Designing a minibinder against an Ignicoccus PUA domain protein

This site on a PUA domain containing protein from Ignicoccus posed a problem of mixed chemistry. Nonpolar side chains lay among charged groups and exposed loop backbone, so a binder had to cover greasy surface while accommodating polar neighbours.

Target sequence, possibly one domain of the protein: MRIIKKPLSKREKKQLIKEIPRELIEVDLNEKIEEAKVVSDRSGKEYLVIYINDKPTLARIKNKFIPILCGQKLEFRGVVVDEGAVKHITNGADVMRPGIVEVKGEFDKGDLVLVYSVNLPFPIAVGEALYSSEEIKKMEKGKVIKNIHHLGDELFKLCKGLA

Starting minibinder, 91 residues: MSKIEEIEELILEAKDGKEVAEEFKEVIESLDEEERREARELFKRLYEMVENGELTKEQAIALFWASAIFGLQPDPELVVLFAFKVVGGWR

The two are predicted to dock like this:
Amino acid sequence: MRIIKKPLSKREKKQLIKEIPRELIEVDLNEKIEEAKVVSDRSGKEYLVIYINDKPTLARIKNKFIPILCGQKLEFRGVVVDEGAVKHITNGADVMRPGIVEVKGEFDKGDLVLVYSVNLPFPIAVGEALYSSEEIKKMEKGKVIKNIHHLGDELFKLCKGLA
Amino acid sequence: MSKIEEIEELILEAKDGKEVAEEFKEVIESLDEEERREARELFKRLYEMVENGELTKEQAIALFWASAIFGLQPDPELVVLFAFKVVGGWR
Repeated sequence: MRIIKKPLSKREKKQLIKEIPRELIEVDLNEKIEEAKVVSDRSGKEYLVIYINDKPTLARIKNKFIPILCGQKLEFRGVVVDEGAVKHITNGADVMRPGIVEVKGEFDKGDLVLVYSVNLPFPIAVGEALYSSEEIKKMEKGKVIKNIHHLGDELFKLCKGLA
Repeated sequence: MSKIEEIEELILEAKDGKEVAEEFKEVIESLDEEERREARELFKRLYEMVENGELTKEQAIALFWASAIFGLQPDPELVVLFAFKVVGGWR
């Protein structure tokens, strides 16, 4: 991937802070914040990525910011899936109702959610809820979370060298 | 027994890696600066053991919980490899 970074102005930082859920990521105006255009060498696909203190932290997808998963522990609303679902989700599959063993917190249709596995401290995917948390609890089958970003995808590869 | 030895013993003797997570919290939060350096070296050594297939599934789960509580982010490639091993992997 090719990466072209530029620092955000104070005005741009203030706008960014308004667009992110605070409970997901806390951002300080004094931090080093850069906007990056990331271009895939294989597909030519372009990603808008926010680096905070030299760490790839957020990506803009469909006019919403999502967190970039690098194996960090994140506490946020979403769902917990059984072990059998993990390989499918880390291959890009959407979350199906039968794979969900727990609904964490409250959310509405269209909300950003995290996908967790049983027994792991870090989320395995970022998704968009296709139904509310209450609707999901009542469902027995079907697709319920759209997979937006998962461990092992192109955005995840930006995490290389962070350890 | 030192705090570092206590952390290592909890990981290596884990039978349910997630259930021991609460036990790590108090010990890890009590570490001073030197002990934190020692803990970081312990976690790095144990991560190498995961890469080499030398830890059980529950020991690796305990390690990931301990390091998450400590605030050490594992190598991204190890995160993917571990998610694969935890769930039975690819054929």

All structures and binding effects described here, however plausible, were computed rather than measured. Edits always refer to the binder.

1. With G17A, W65Y and Q73E, the modelled interface deteriorated sharply from the start. In binder helix 4, Trp65 had lain against target Asn119, Leu120 and Pro121 and hydrogen bonded to the Asn119 backbone. Binder loop residue Gln73 had bonded to the backbone of target Cys70, while Gly17 in helix 2 had no stable partner. The mutant could not be placed reliably. Disturbing either hydrogen bond may have mattered, but no edit could be singled out.

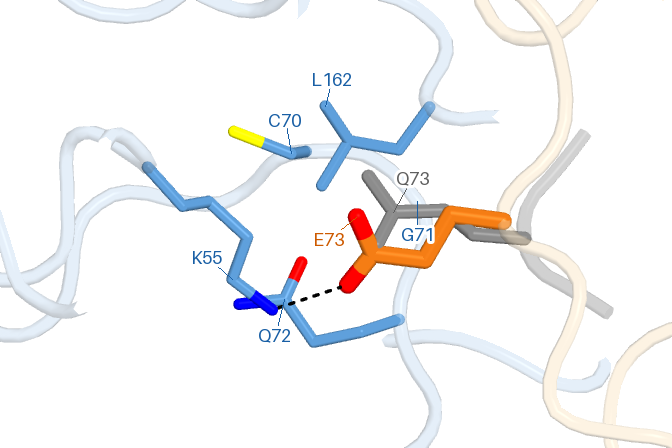
Q73E near target Cys70, Gly71 and Gln72, with the old side chain gray, the new one orange and target residues blue. In every panel, a dashed line is a polar contact in that particular model; the discussion ignores those that don't recur across predictions.

2. W90D left the modelled interface essentially unchanged, and the starting design was kept. This binder loop position grazed target Asn91 as tryptophan, and Lys87 and Asn91 as aspartate, suggesting that neither side chain contributed much.

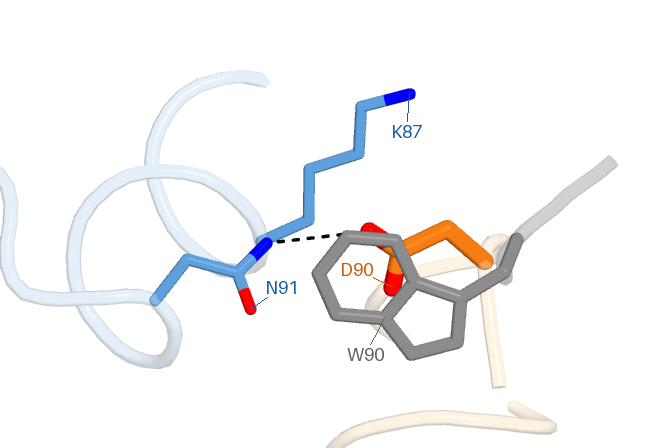
W90D beside target Lys87 and Asn91.

3. A68S and A83V together improved the modelled interface, and both were carried forward. In binder helix 5, Ala83 had only brushed target Val86, whereas valine rested against target Phe122. Ser68 in helix 4 kept alanine's contact with target Pro121. Extra nonpolar bulk against the aromatic ring was a plausible benefit, although neither edit was tried alone. Binder Gln73 lost its hydrogen bond here, but showed it again in later models.

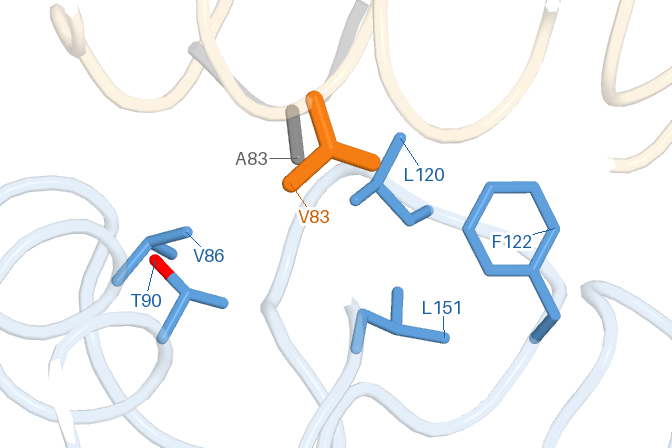
A83V among target Val86, Leu120, Phe122 and Leu151.

4. After S68A, V83G and F84Y, the modelled interface deteriorated relative to the best design so far. Binder Ala68 still met target Pro121, but Gly83 gave up target Phe122, and Tyr84 lost phenylalanine's contact with target Thr90. Poorer packing along helix 5 was the likely cause, perhaps compounded by glycine's tendency to loosen helices.

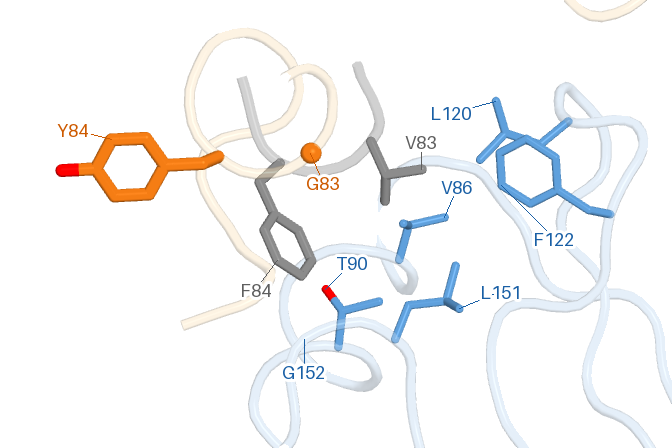
V83G and F84Y with target Thr90, Phe122 and Leu151.

5. The pair P76L and W90E made the modelled interface deteriorate. Leu76 in binder helix 5 kept proline's contacts with target Phe156 and Cys159 and reached Lys160. Binder Trp90, which in this background leaned on target Lys87 and Asn91, gave way to a glutamate with no lasting contact. Either that loss or the removal of proline's rigidity could have been responsible.

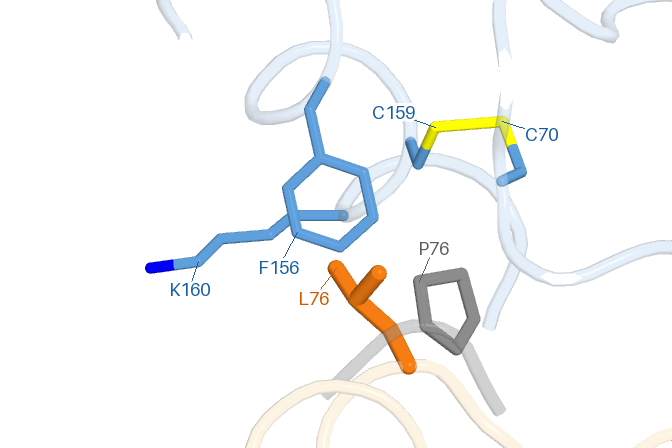
P76L beside target Phe156, Cys159 and Lys160.

6. W65R alone caused the modelled interface to deteriorate severely, leaving no dependable binding arrangement. A flexible, charged side chain probably could not replace the broad indole ring, which both covered target Asn119 to Pro121 and offered a hydrogen bond donor to that loop.

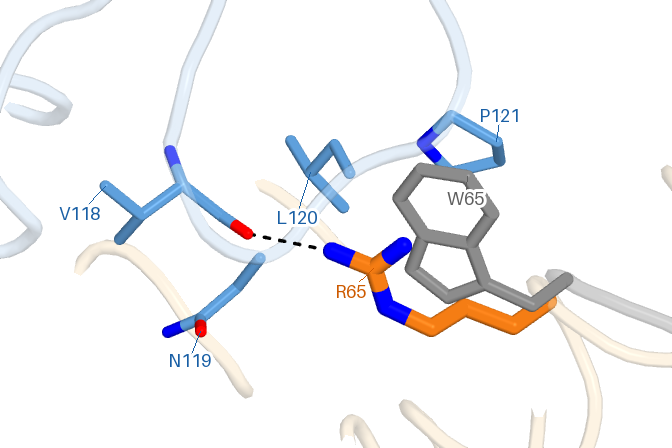
W65R against target Val118, Asn119, Leu120 and Pro121.

7. With V80E, the modelled interface improved, and this mutant became the best design so far. Glutamate in binder helix 5 preserved valine's packing against target Phe156 and added a salt bridge to target Lys160. Its methylene groups and charged tip apparently suited this boundary between nonpolar and basic surface, even though binder Phe64 eased away from target Phe122.

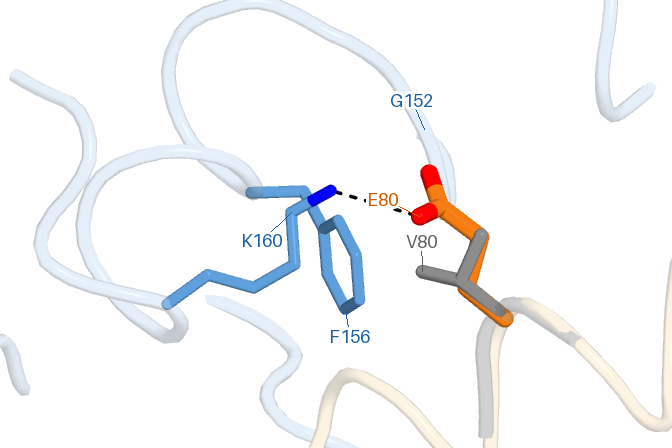
V80E near target Gly152, Phe156 and Lys160.

8. G88A made no appreciable difference to the modelled interface and was not retained. Neither glycine nor alanine at this position in binder helix 5 touched the target consistently.

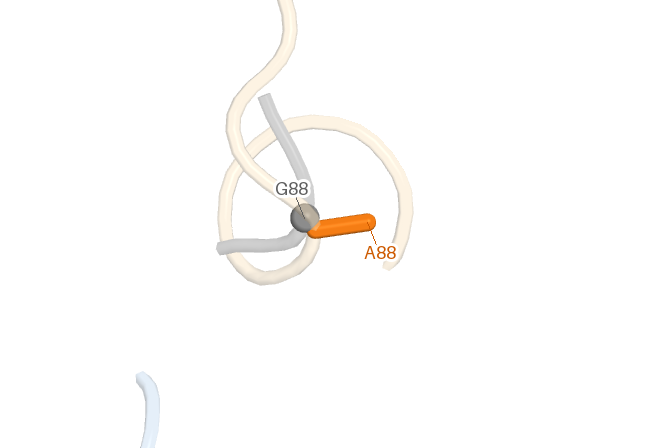
G88A, with no target residue near enough to draw.

9. Under D32S, the modelled interface held steady, and the edit was left behind. This binder loop position had no regular partner before or after, so its charge probably mattered little to the target.

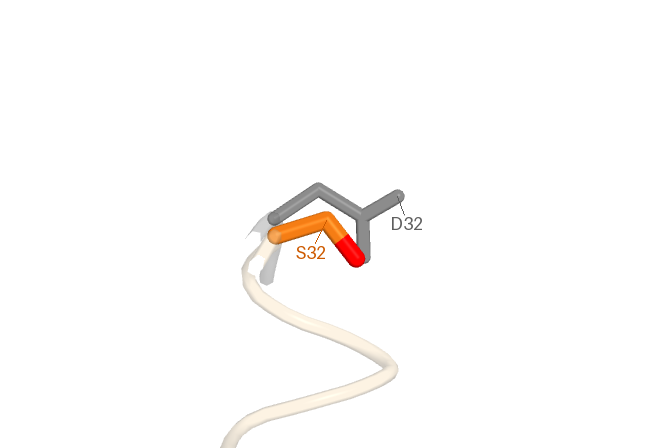
D32S, with no target residue within drawing range.

10. Combining F64Y, Q73Y and V83W made the modelled interface deteriorate greatly. Binder Phe64 in helix 4 had skimmed target Pro121 and Phe122, Gln73 had bonded to target Cys70, and Val83 had rested on target Phe122. Tryptophan may have overfilled the space that valine occupied, but without a trustworthy placement of the mutant, the cause remained unresolved.

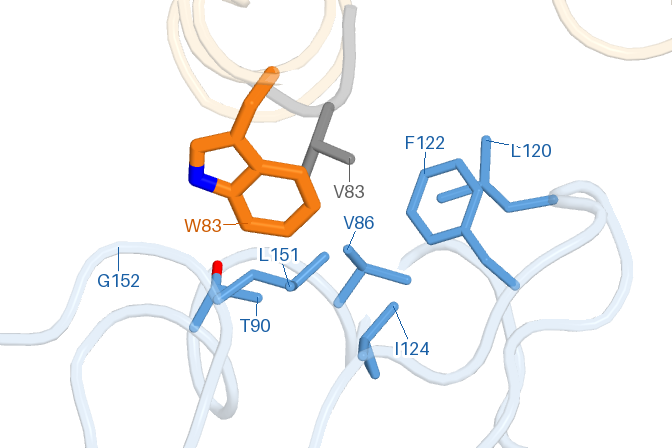
V83W among target Val86, Thr90, Phe122 and Leu151.

11. With F64I, V79I and E80D, the modelled interface deteriorated. Binder Ile64 met target Pro121 and Phe122 more fully. In helix 5, Ile79 kept target Phe122 and exchanged Gly71 for Leu151 and Phe156, while Asp80 preserved the salt bridge. These contacts did not readily explain the decline, although binder Val83 shifted from target Phe122 to Thr90, hinting at a less favorable seating of the helix.

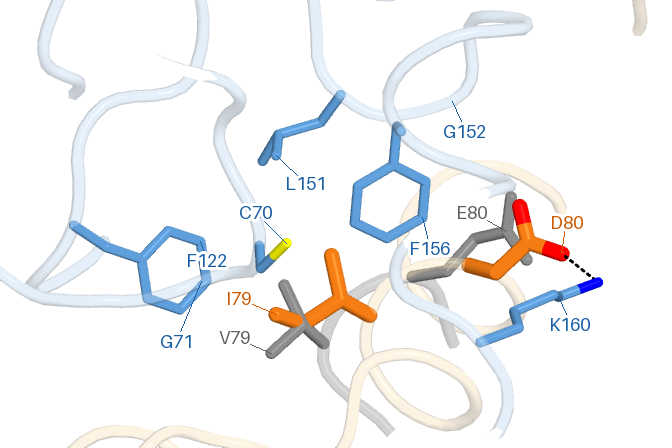
V79I and E80D with target Phe122, Leu151, Phe156 and Lys160.

12. K57P, Q73V and V86F led the modelled interface to deteriorate. Proline in binder helix 4 removed the salt bridge from Lys57 to target Glu83. Binder Val73 touched target Gln72 but lost Gly71 and the Cys70 hydrogen bond, and Phe86 in helix 5 lost valine's contact with target Glu83. Together these losses probably outweighed the return of binder Phe64 to target Phe122.

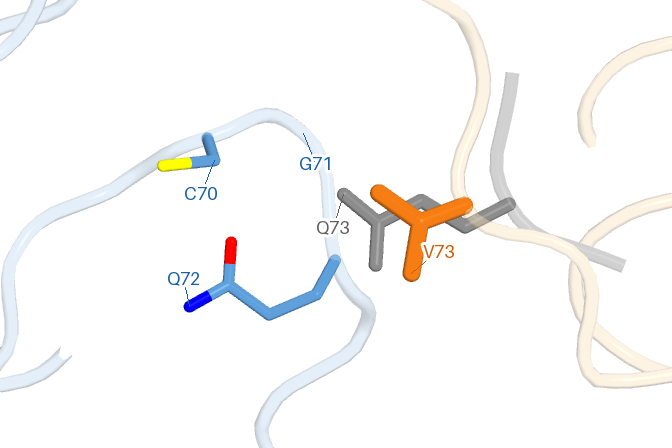
Q73V beside target Cys70, Gly71 and Gln72.

13. When W65V, Q73Y and P76Y were introduced, the modelled interface deteriorated steeply, and no credible placement emerged. The edits replaced the binder residues that bonded to the backbone of target Asn119 and Cys70, along with the proline against target Phe156, Cys159 and Lys160. Losing Trp65 was a reasonable suspect given mutant 6, though its share was unknown.

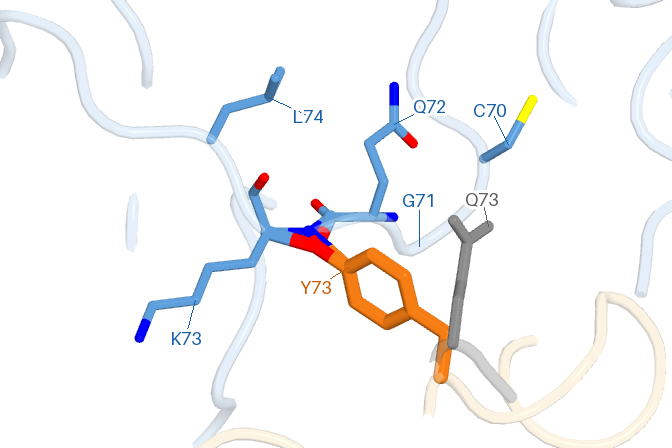
Q73Y near target Cys70, Gly71, Gln72 and Lys73.

14. The single edit E80N made the modelled interface deteriorate drastically. Binder Asn80 still touched target Phe156, but its neutral amide could not form the salt bridge to Lys160, and a new contact between binder Val83 and target Thr90 did not compensate. Asparagine presumably fared so poorly because it offered neither glutamate's charge nor valine's nonpolar surface.

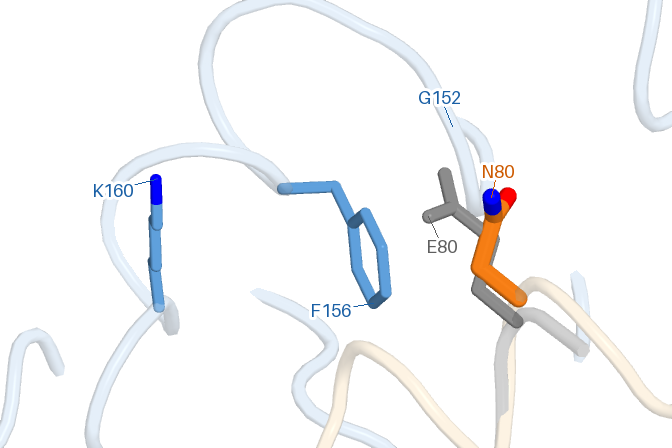
E80N near target Gly152, Phe156 and Lys160.

15. With K18N, V87L and G88A, the modelled interface improved, and all three edits were kept. In binder helix 2, Asn18 hydrogen bonded to target Asn119, replacing lysine's bond to the Val118 backbone. In helix 5, Leu87 reached target Asn119 and Leu120, whereas valine had met Val86 and Lys87. Binder Ala88 now touched target Lys87, and binder Phe84 gained target Leu151 and Gly152. Since G88A alone had been neutral, the gain probably required at least one of the other edits.

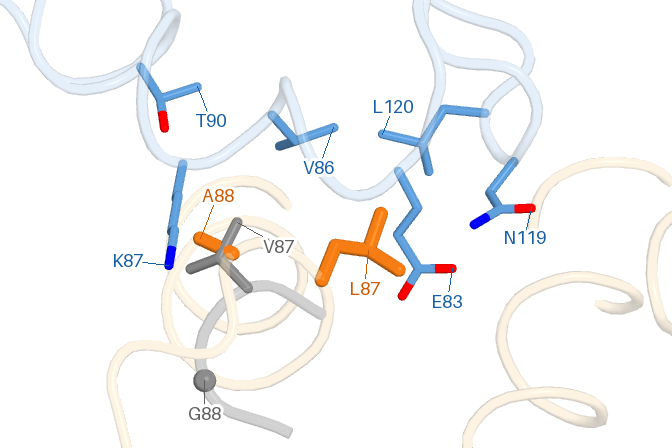
V87L and G88A with target Val86, Lys87, Asn119 and Leu120.

Mutant 15 was the best overall, with a confidently predicted interface that was greatly improved over the start. It carried K18N, A68S, V80E, A83V, V87L and G88A.

Final sequence: MSKIEEIEELILEAKDGNEVAEEFKEVIESLDEEERREARELFKRLYEMVENGELTKEQAIALFWASSIFGLQPDPELVELFVFKVLAGWR

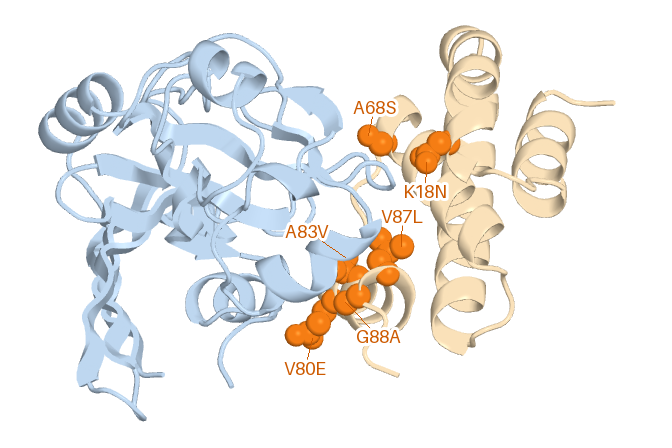
The final complex, with the target pale blue, the binder pale orange and side chains that differ from the start as orange spheres.

The predictions favored nonpolar packing from binder helices 4 and 5, supported by specific polar contacts. The clearest preferences were tryptophan at binder position 65, against target Asn119 to Pro121, and glutamate at 80, spanning target Phe156 and Lys160. Combined edits gave more tentative support to binder Val79 and Val83 on target Phe122, Phe84 on target Thr90 and Leu151, Leu87 on target Leu120, and Pro76 on target Phe156. They were also consistent with keeping binder Asn18 and Gln73 for hydrogen bonds and Lys57 for its salt bridge. The models argued against replacing Trp65 or putting a neutral amide at 80 and, less directly, against glycine or tryptophan at 83 and proline at 57.